Mutating a nanobody against a DUF1775 domain-containing protein

The target is a DUF1775 domain-containing protein from Pseudomonadota: MKKCFTLLALMGATAAQAHVTLDPSTATAGAYQKLAFRVGHGCDGKATTGLTVTLPDGATHAKPMPKPGWKIAVTDSGALHEISWRGGSLPDAYFDEFVVQVKLSGEPGKLYFRVVQECGKVSVAWDEIAGEKMKAPAPVLDVLPAPAGAQAHAH

The starting nanobody, numbered sequentially along its chain, is: QVQLVESGGGLVQAGGSLRLSCAASGYTDDIYLMGWFRQAPGKEREGVAAMLFLLNLTLYADSVKGRFTISRDKGKNTVYLQMDSLKPEDTATYYCAAAEYPDAALEEFHWGQGTQVTVSS

Folding the sequences together gives this model.
């Protein structure tokens, strides 16, 4: 009797659970867009105590959602456009989301949000944009063209 | 404490160039960011260029993109601002700045004393 070797099904997953990621993964150019930076793990088992997001060109007017237990700062100073959450504690066993609304430019394309995750004195940079085996990729938003005839949304 | 010393300011004609330098000393191992801010009379201090060391990222204000370049001398903990194609509106006091934390607010930055840049028309 022949035996099926269909045991190779589930190997595709996984490093995504270690990464800081975005929800949603796509958005419409020119829209106001809610972004959730999902943190699924601490740093080597240590709790997350800070998160700093550097906004790319193409994402402006950052307005973070209030987050109990965290002090939130927005820096908008010429060259420097950042959002930080600090003073909290996200245990390694839990996940959470760090939420901000931004205005997207009218330019379609990929936006990369470089993130520094702090776990006490340890930091992890999520900043890789290109490469075959990215260990710490930057969260990415794929901005799609607005539908034909659409202008900036009023939402 | 981190100490920052700027140099290289001066008077230059429009279209000219200057190179600012900022040497960091003291407890420099934890510096996350070094950069340049400027303040003209009657205006708020604005970020001109920054180098985010942990992210390997350089950032520029829109008003200086393509004209100014930030760079680093890793061996000396020194950053530079090469300013080309200078305009009268670039006239300001230029401050070196450093942050020890990614989440530091601007008020928590270390600041140099400033160096004057004056661009004549």
């Amino acid at each position: 009797m022949k035996k099926c070797f269909t045991l190779l099904a589930l190997m595709g997953a996984t490093a995504a659970q270690a990464h800081v990621t975005l929800d949603p993964s796509t958005a419409t150019a020119g829209a106001y867009q809610k972004l959730a930076f999902r943190v699924g793990h601490g740093c080597d088992g240590k709790a997350t105590t800070g998160l700093t997001v550097t906004l790319p060109d193409g994402a402006t007017h950052a307005k973070p959602m209030p987050k109990p237990g965290w002090k939130i700062a927005v820096t908008d100073s010429g060259a420097l456009h950042e959002i930080s959450w600090r003073g909290g504690s996200l245990p390694d066993a839990y996940f959470d989301e760090f939420v901000v609304q931004v205005k997207l430019s009218g330019e379609p394309g990929k936006l990369y949000f470089r993130v520094v995750q702090e776990c006490g004195k340890v930091s992890v940079a999520w900043d890789e944009i290109a490469g075959e085996k990215m260990k710490a990729p930057a969260p990415v938003l794929d901005v799609l063209p607005a539908p034909a005839g659409a202008q900036a949304h009023a939402h | 404490q981190v100490q920052l010393v700027e140099s290289g300011g001066g008077l230059v004609q429009a279209g000219g160039s200057l190179r600012l330098s900022c040497a960091a000393s003291g407890y420099t191992d934890d510096i996350y960011l070094m950069g340049w801010f400027r303040q003209a009379p009657g205006k708020e201090r604005e970020g001109v260029a920054a180098m985010l060391f942990l992210l390997n990222l350089t950032l520029y204000a829109d008003s200086v993109k393509g004209r100014f370049t930030i760079s680093r001398d890793k061996g000396k903990n020194t950053v530079y601002l090469q300013m080309d194609s200078l305009k009268p509106e670039d006239t300001a006091t230029y401050y070196c700045a450093a942050a020890e934390y990614p989440d530091a607010a601007l008020e928590e930055f270390h600041w140099g004393q400033g160096t004057q840049v004056t661009v004549s028309s």

All structures and changes in binding described here are predictions, not measurements.

What do Leu52Lys, Ala104Arg and Phe109Tyr do to the starting nanobody? Leu52, in CDR2, only grazes the target's Thr54, Leu80 and Glu82. In CDR3, Ala104 brushes the target's Arg86 and Phe109 rests on its Leu80. The result is a predicted gain, and this variant becomes the current lead. Lys52 hydrogen-bonds to the target's Thr54 and forms a salt bridge with its Glu82. Arg104 bonds to the target's Thr52, lies against Ser84 and Arg86, and pairs with Glu118, while Tyr109 makes only light contact. Positive charges meeting exposed glutamates probably help, though no mutation is isolated.

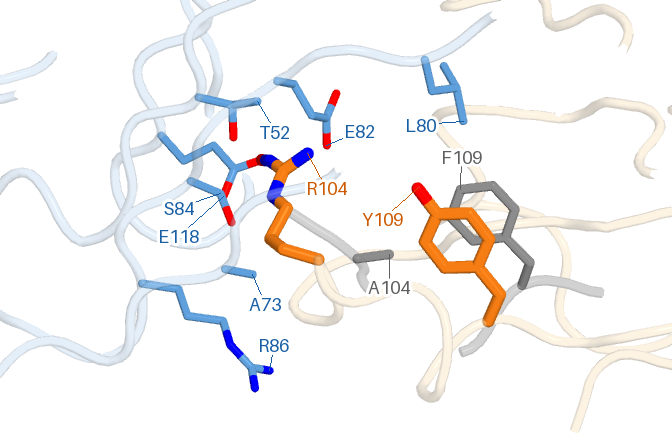
Ala104Arg and Phe109Tyr near the target's Thr52, Leu80, Arg86 and Glu118, with old side chains gray, new ones orange and target residues blue. In every panel, a dashed line is a polar contact in that particular model; the discussion ignores those that don't recur across predictions.

How does CDR3 respond to Tyr101Lys, Pro102Trp and Arg104Thr? Tyr101 lies against the target's Glu118, Gly120 and Lys121, Pro102 skims its Arg86, and Arg104 bridges to its Glu118. Predicted binding is essentially unchanged, so the current lead stays. Lys101 bonds to the backbone of the target's Lys121, Trp102 leans on its Arg86, and Thr104 bonds to its Ser84. These contacts may offset the salt bridges lost from the nanobody's Arg104 and Asp30.

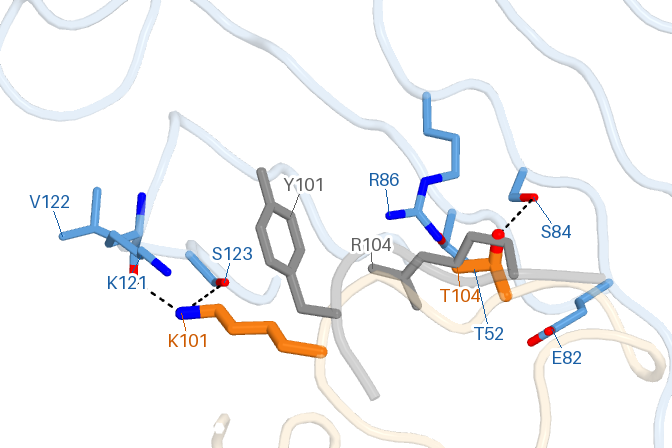
Arg104Thr and Tyr101Lys with the target's Thr52, Ser84, Arg86 and Lys121.

What follows from Leu59Tyr alone? This CDR2 leucine sits against the target's Ala79, in a loop. The mutation brings a large predicted loss. The variant cannot be placed reliably on the target, so its contacts are unknown, but a long, rigid ring may fit poorly where leucine lies.

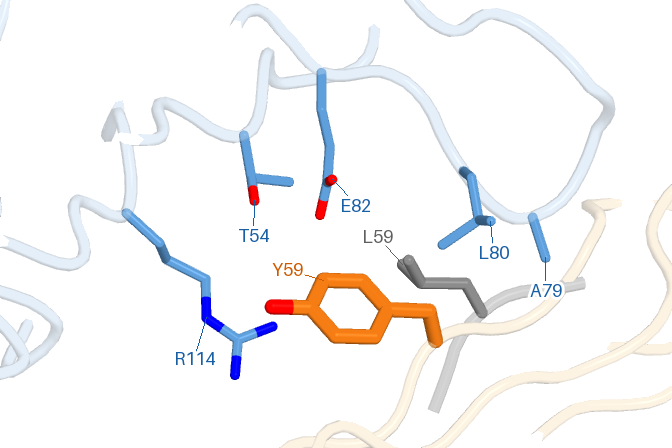
Leu59Tyr beside the target's Ala79, Leu80 and Glu82.

What happens with Asp30Tyr, Leu54Gly and Leu106His, one in each CDR? Asp30 pairs with the target's Lys121, Leu54 covers its Val116, and Leu106 rests on its Thr75. Predicted binding is greatly reduced. No dependable binding arrangement emerges. Giving up nonpolar leucine contacts is a plausible cause, although the three effects cannot be separated.

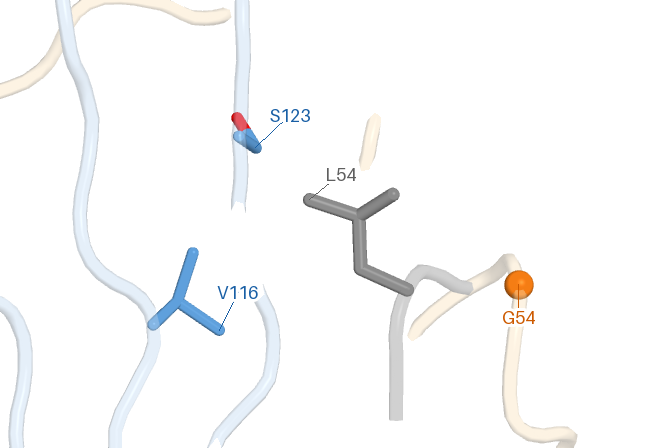
Leu54Gly, overlaid on the earlier design's pose, with the target's Val116 and Ser123.

How do Leu55Met, Asp103Glu and Glu108Arg fare together? Leu55, in CDR2, nestles against the target's Arg114, Val116 and Asp127, while both CDR3 acids form salt bridges with its Arg86. The variant underperforms in silico. Met55 and Glu103 keep their predecessors' contacts, but Arg108 has no lasting partner. Reversing a charge that faces the target's Arg86 is the likeliest cost.

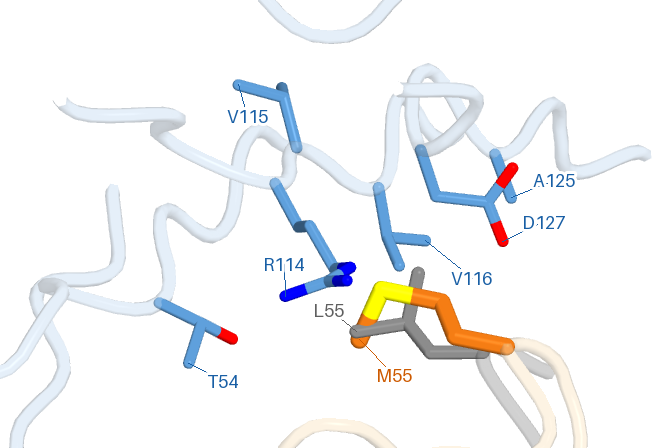
Leu55Met among the target's Arg114, Val116 and Asp127.

What is the effect of Lys52Leu, Arg104Pro and Tyr109Phe? Lys52 engages the target's Thr54 and Glu82, Arg104 reaches its Thr52 and Glu118, and Tyr109 lightly meets its Leu80 and Glu82. There is a large predicted loss. The position of the nanobody becomes uncertain. Neither leucine nor proline can form the earlier salt bridges, and proline may also distort CDR3.

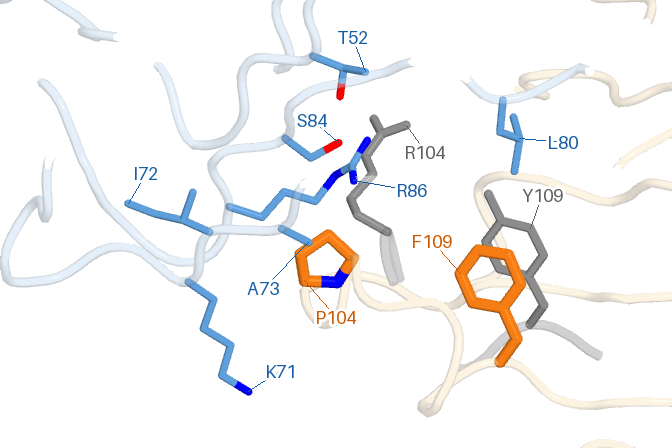
Arg104Pro and Tyr109Phe near the target's Thr52, Leu80, Ser84 and Arg86.

Where do Leu55Val, Arg104Glu and Glu108Gln take the design? Leu55 contacts the target's Arg114, Val116 and Asp127, Arg104 pairs with its Glu118, and Glu108 with its Arg86. This combination badly underperforms in silico. The shorter Val55 no longer reaches the target's Val116, Glu104 only brushes its Arg86, and neutral Gln108 finds no stable partner. Losing nonpolar contact and charge pairing together probably accounts for the drop.

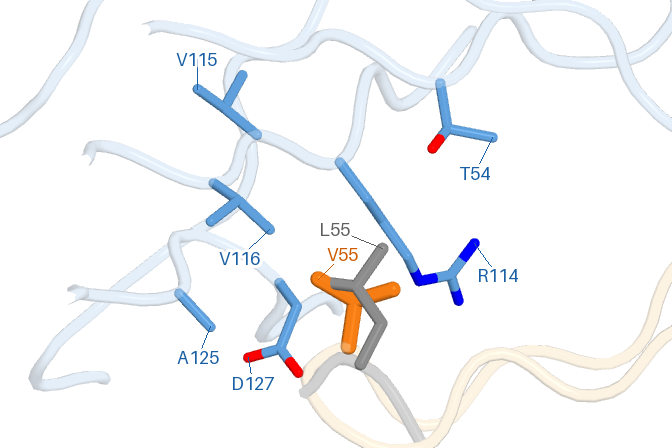
Leu55Val with the target's Arg114, Val116 and Asp127.

What does Asp30Phe do on its own? In the current lead, this CDR1 aspartate forms a salt bridge with the target's Lys121. Predicted binding is improved, and the mutation is carried forward. Phe30 has no persistent contact with the target, so its own interactions do not explain the gain. Elsewhere, the nanobody's Tyr32 settles on the target's Val116 and its Pro102 on the target's Thr52, while its Tyr101 and Arg104 loosen from the target's Glu118. The benefit may come indirectly, through a shift in the loops.

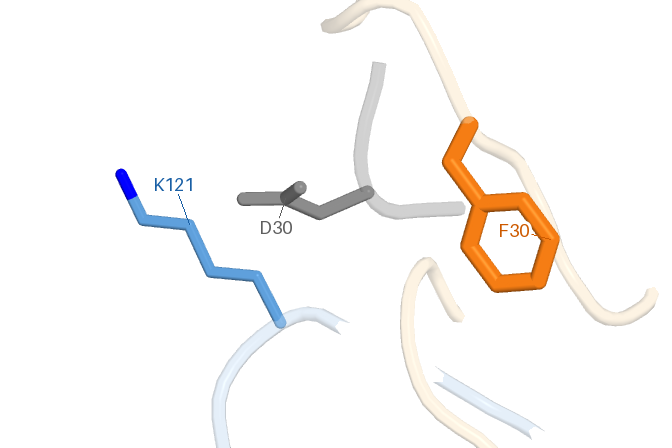
Asp30Phe and the target's Lys121.

What comes of Tyr32Arg, Lys52Ala and Arg104Pro? Tyr32, in CDR1, lies on the target's Val116, Lys52 holds its Thr54 and Glu82, and Arg104 now sits near the like charge of its Arg86. A large predicted loss follows, with no trustworthy placement of the nanobody. As in the earlier trial with Pro104, Lys52 is removed too, so either change or both could be responsible, and Arg32 may contribute.

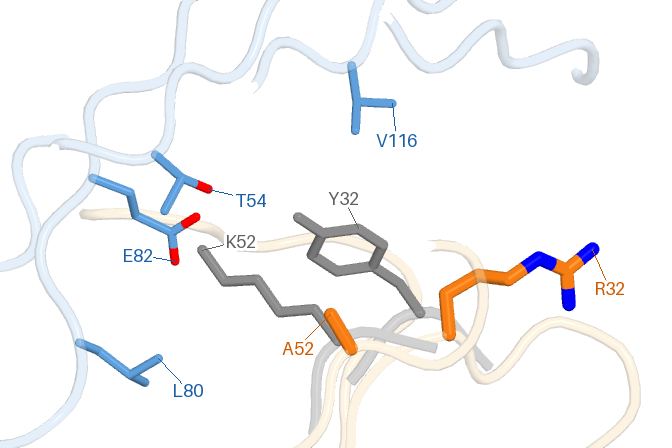
Tyr32Arg and Lys52Ala, overlaid on the earlier design's pose, with the target's Thr54, Glu82 and Val116.

How does the interface take Tyr32Lys, Tyr101Arg and Asp103Gly? Tyr32 contacts the target's Val116, and Tyr101 only skims its Glu118. Asp103 makes a backbone hydrogen bond to the target's Ser84 and lies against Arg86, but is also close to the negative Glu118. The variant outperforms in silico and becomes the current lead. Arg101 lies along the target's Arg86 and forms a salt bridge with its Glu118, Gly103 keeps the backbone bond, and Lys32 makes no regular contact. Replacing repulsion with attraction near that glutamate is a likely reason, though the mutations are only tested together.

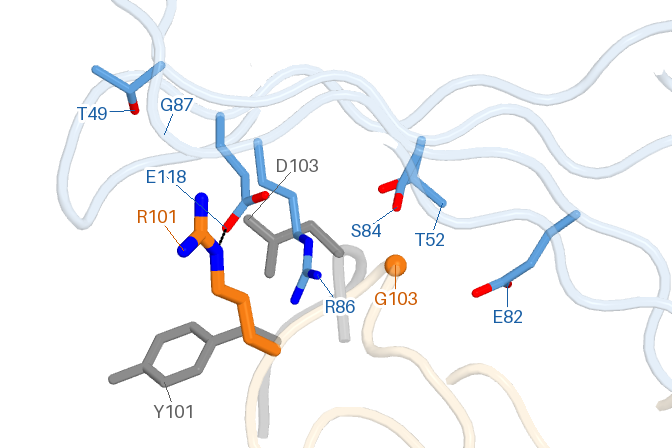
Asp103Gly and Tyr101Arg near the target's Ser84, Arg86 and Glu118.

What about Gly103Trp alone? The glycine touches the target through its backbone hydrogen bond to Ser84. Predicted binding is sharply reduced. Trp103 keeps that bond, lies against the target's Arg86 and hydrogen-bonds to its Glu118, so the contacts do not explain the loss. The bulky ring may strain CDR3 or crowd the nanobody's Arg101, which uses the same partners.

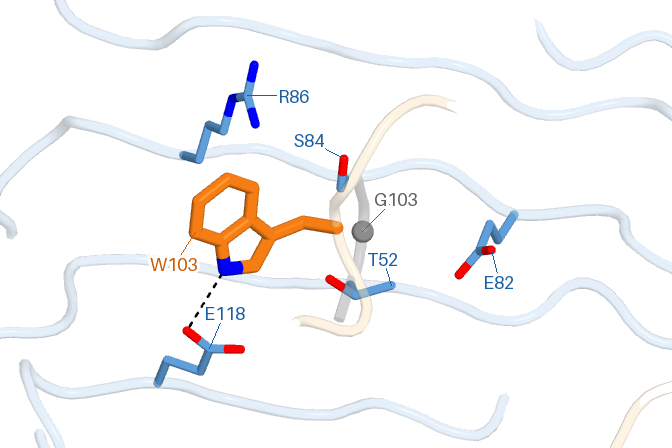
Gly103Trp with the target's Ser84, Arg86 and Glu118.

What changes with Gly103Pro, Arg104Ala and Glu108Asp? Gly103 bonds to the target's Ser84, Arg104 is near its Arg86, and Glu108 pairs with that same arginine. The outcome is a predicted loss. Pro103 and Ala104 merely graze the target's Ala73 and Arg86, and both the backbone bond and the salt bridge disappear. Proline has no backbone hydrogen to donate, and aspartate may be too short to replace glutamate.

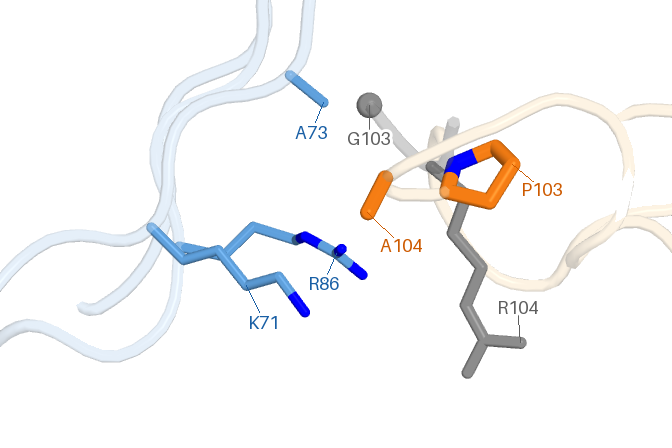
Gly103Pro and Arg104Ala, with the old nanobody overlaid on the new pose, near the target's Lys71, Ala73 and Arg86.

How do Lys52Leu, Glu100Pro and Arg101Lys compare with the current lead? Lys52 bonds to the target's Thr54 and Glu82, Glu100 in CDR3 has no consistent partner, and Arg101 pairs with the target's Glu118. They underperform in silico. Leu52 rests on the target's Leu80, Pro100 stays out of contact, and Lys101 only brushes the target's Glu118. The loss of salt bridges to both glutamates is the probable cause, and lysine seems not to reproduce arginine's fit at 101.

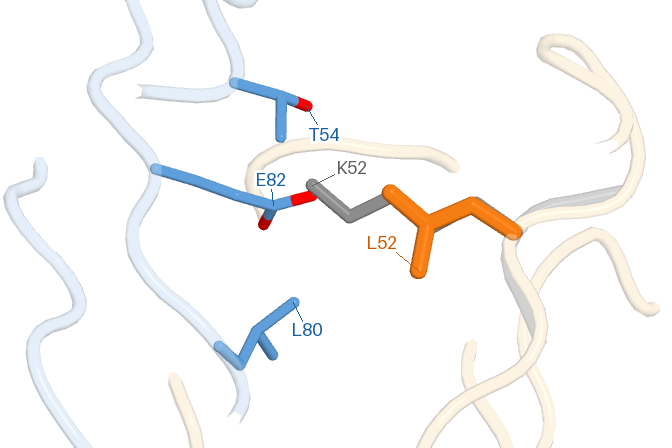
Lys52Leu beside the target's Thr54, Leu80 and Glu82.

What results from Leu33Gln, Ala50Val and Tyr109Asp? The original residues, one from each CDR, all press against the target's Leu80. Predicted binding is reduced. Gln33 keeps only a faint contact with that leucine, Val50 grazes the target's Ala79, and Asp109 loses touch. The nanobody's framework Phe37 also leaves the target's Leu80. The polar replacements, perhaps along with valine's extra bulk, appear to break up a nonpolar pocket.

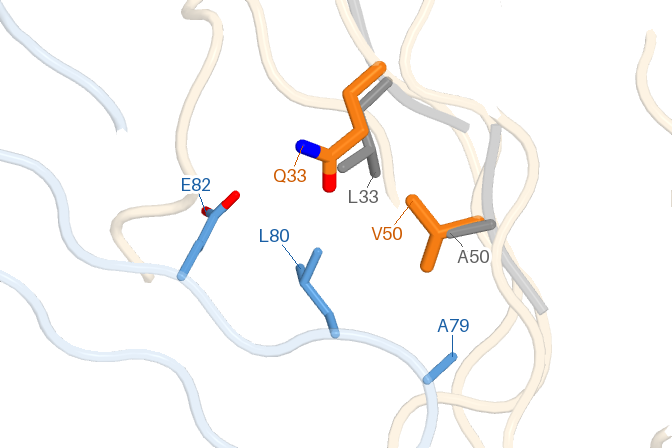
Ala50Val and Leu33Gln around the target's Ala79, Leu80 and Glu82.

What do Leu55Phe, Pro102His and Tyr109Gln bring? Leu55 lies against the target's Arg114, Val116 and Asp127, Pro102 against its Thr52, Val116 and Glu118, and Tyr109 against its Leu80. They bring a large predicted loss. The complex is too uncertain to show new contacts. Changing shape or polarity at all these packing sites may be more than the interface can absorb.

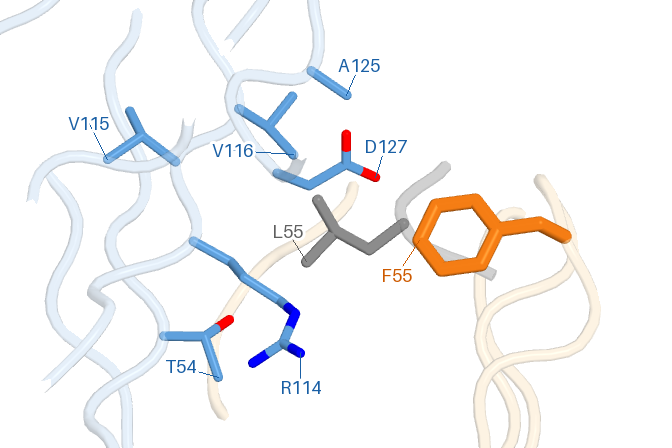
Leu55Phe, overlaid on the earlier design's pose, with the target's Arg114, Val116 and Asp127.

The best design overall carries Asp30Phe, Tyr32Lys, Leu52Lys, Tyr101Arg, Asp103Gly, Ala104Arg and Phe109Tyr. It far outperforms the starting nanobody in silico, and its interface is predicted with confidence.

Its sequence is: QVQLVESGGGLVQAGGSLRLSCAASGYTDFIKLMGWFRQAPGKEREGVAAMKFLLNLTLYADSVKGRFTISRDKGKNTVYLQMDSLKPEDTATYYCAAAERPGRALEEYHWGQGTQVTVSS

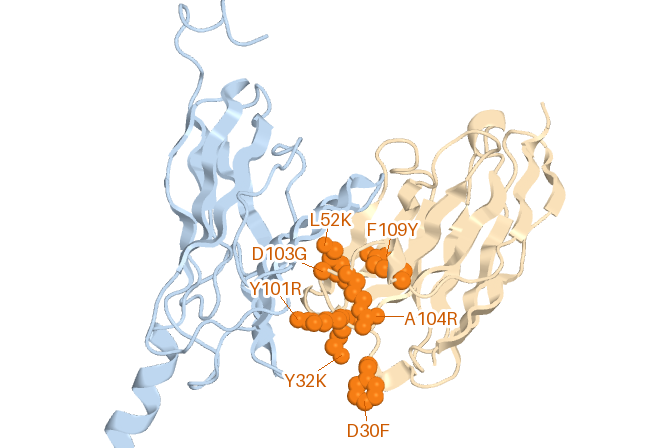
The whole final complex, with the target pale blue, the nanobody pale orange and side chains that differ from the start as orange spheres.

What does this target want from a binder? The predictions favor nonpolar cover for its Leu80, supplied by the nanobody's Leu33, Phe37, Ala50 and Tyr109, and for its Val116, supplied by Leu54, Leu55 and Pro102. They also favor matched charges: the nanobody's Lys52 with the target's Glu82, Arg101 with the target's Glu118, and Glu108 with the target's Arg86. The framework contributes throughout, with Gly47 bonding to the target's Ser77 and Ala79, and Lys65 pairing with its Asp57.

Single mutations give the clearest predicted preferences in the nanobody: phenylalanine over aspartate at 30, leucine over tyrosine at 59, and glycine over tryptophan at 103. Combined mutations suggest, less firmly, avoiding polar residues around the target's Leu80, proline at nanobody positions 103 and 104, and the removal of Lys52 or Glu108.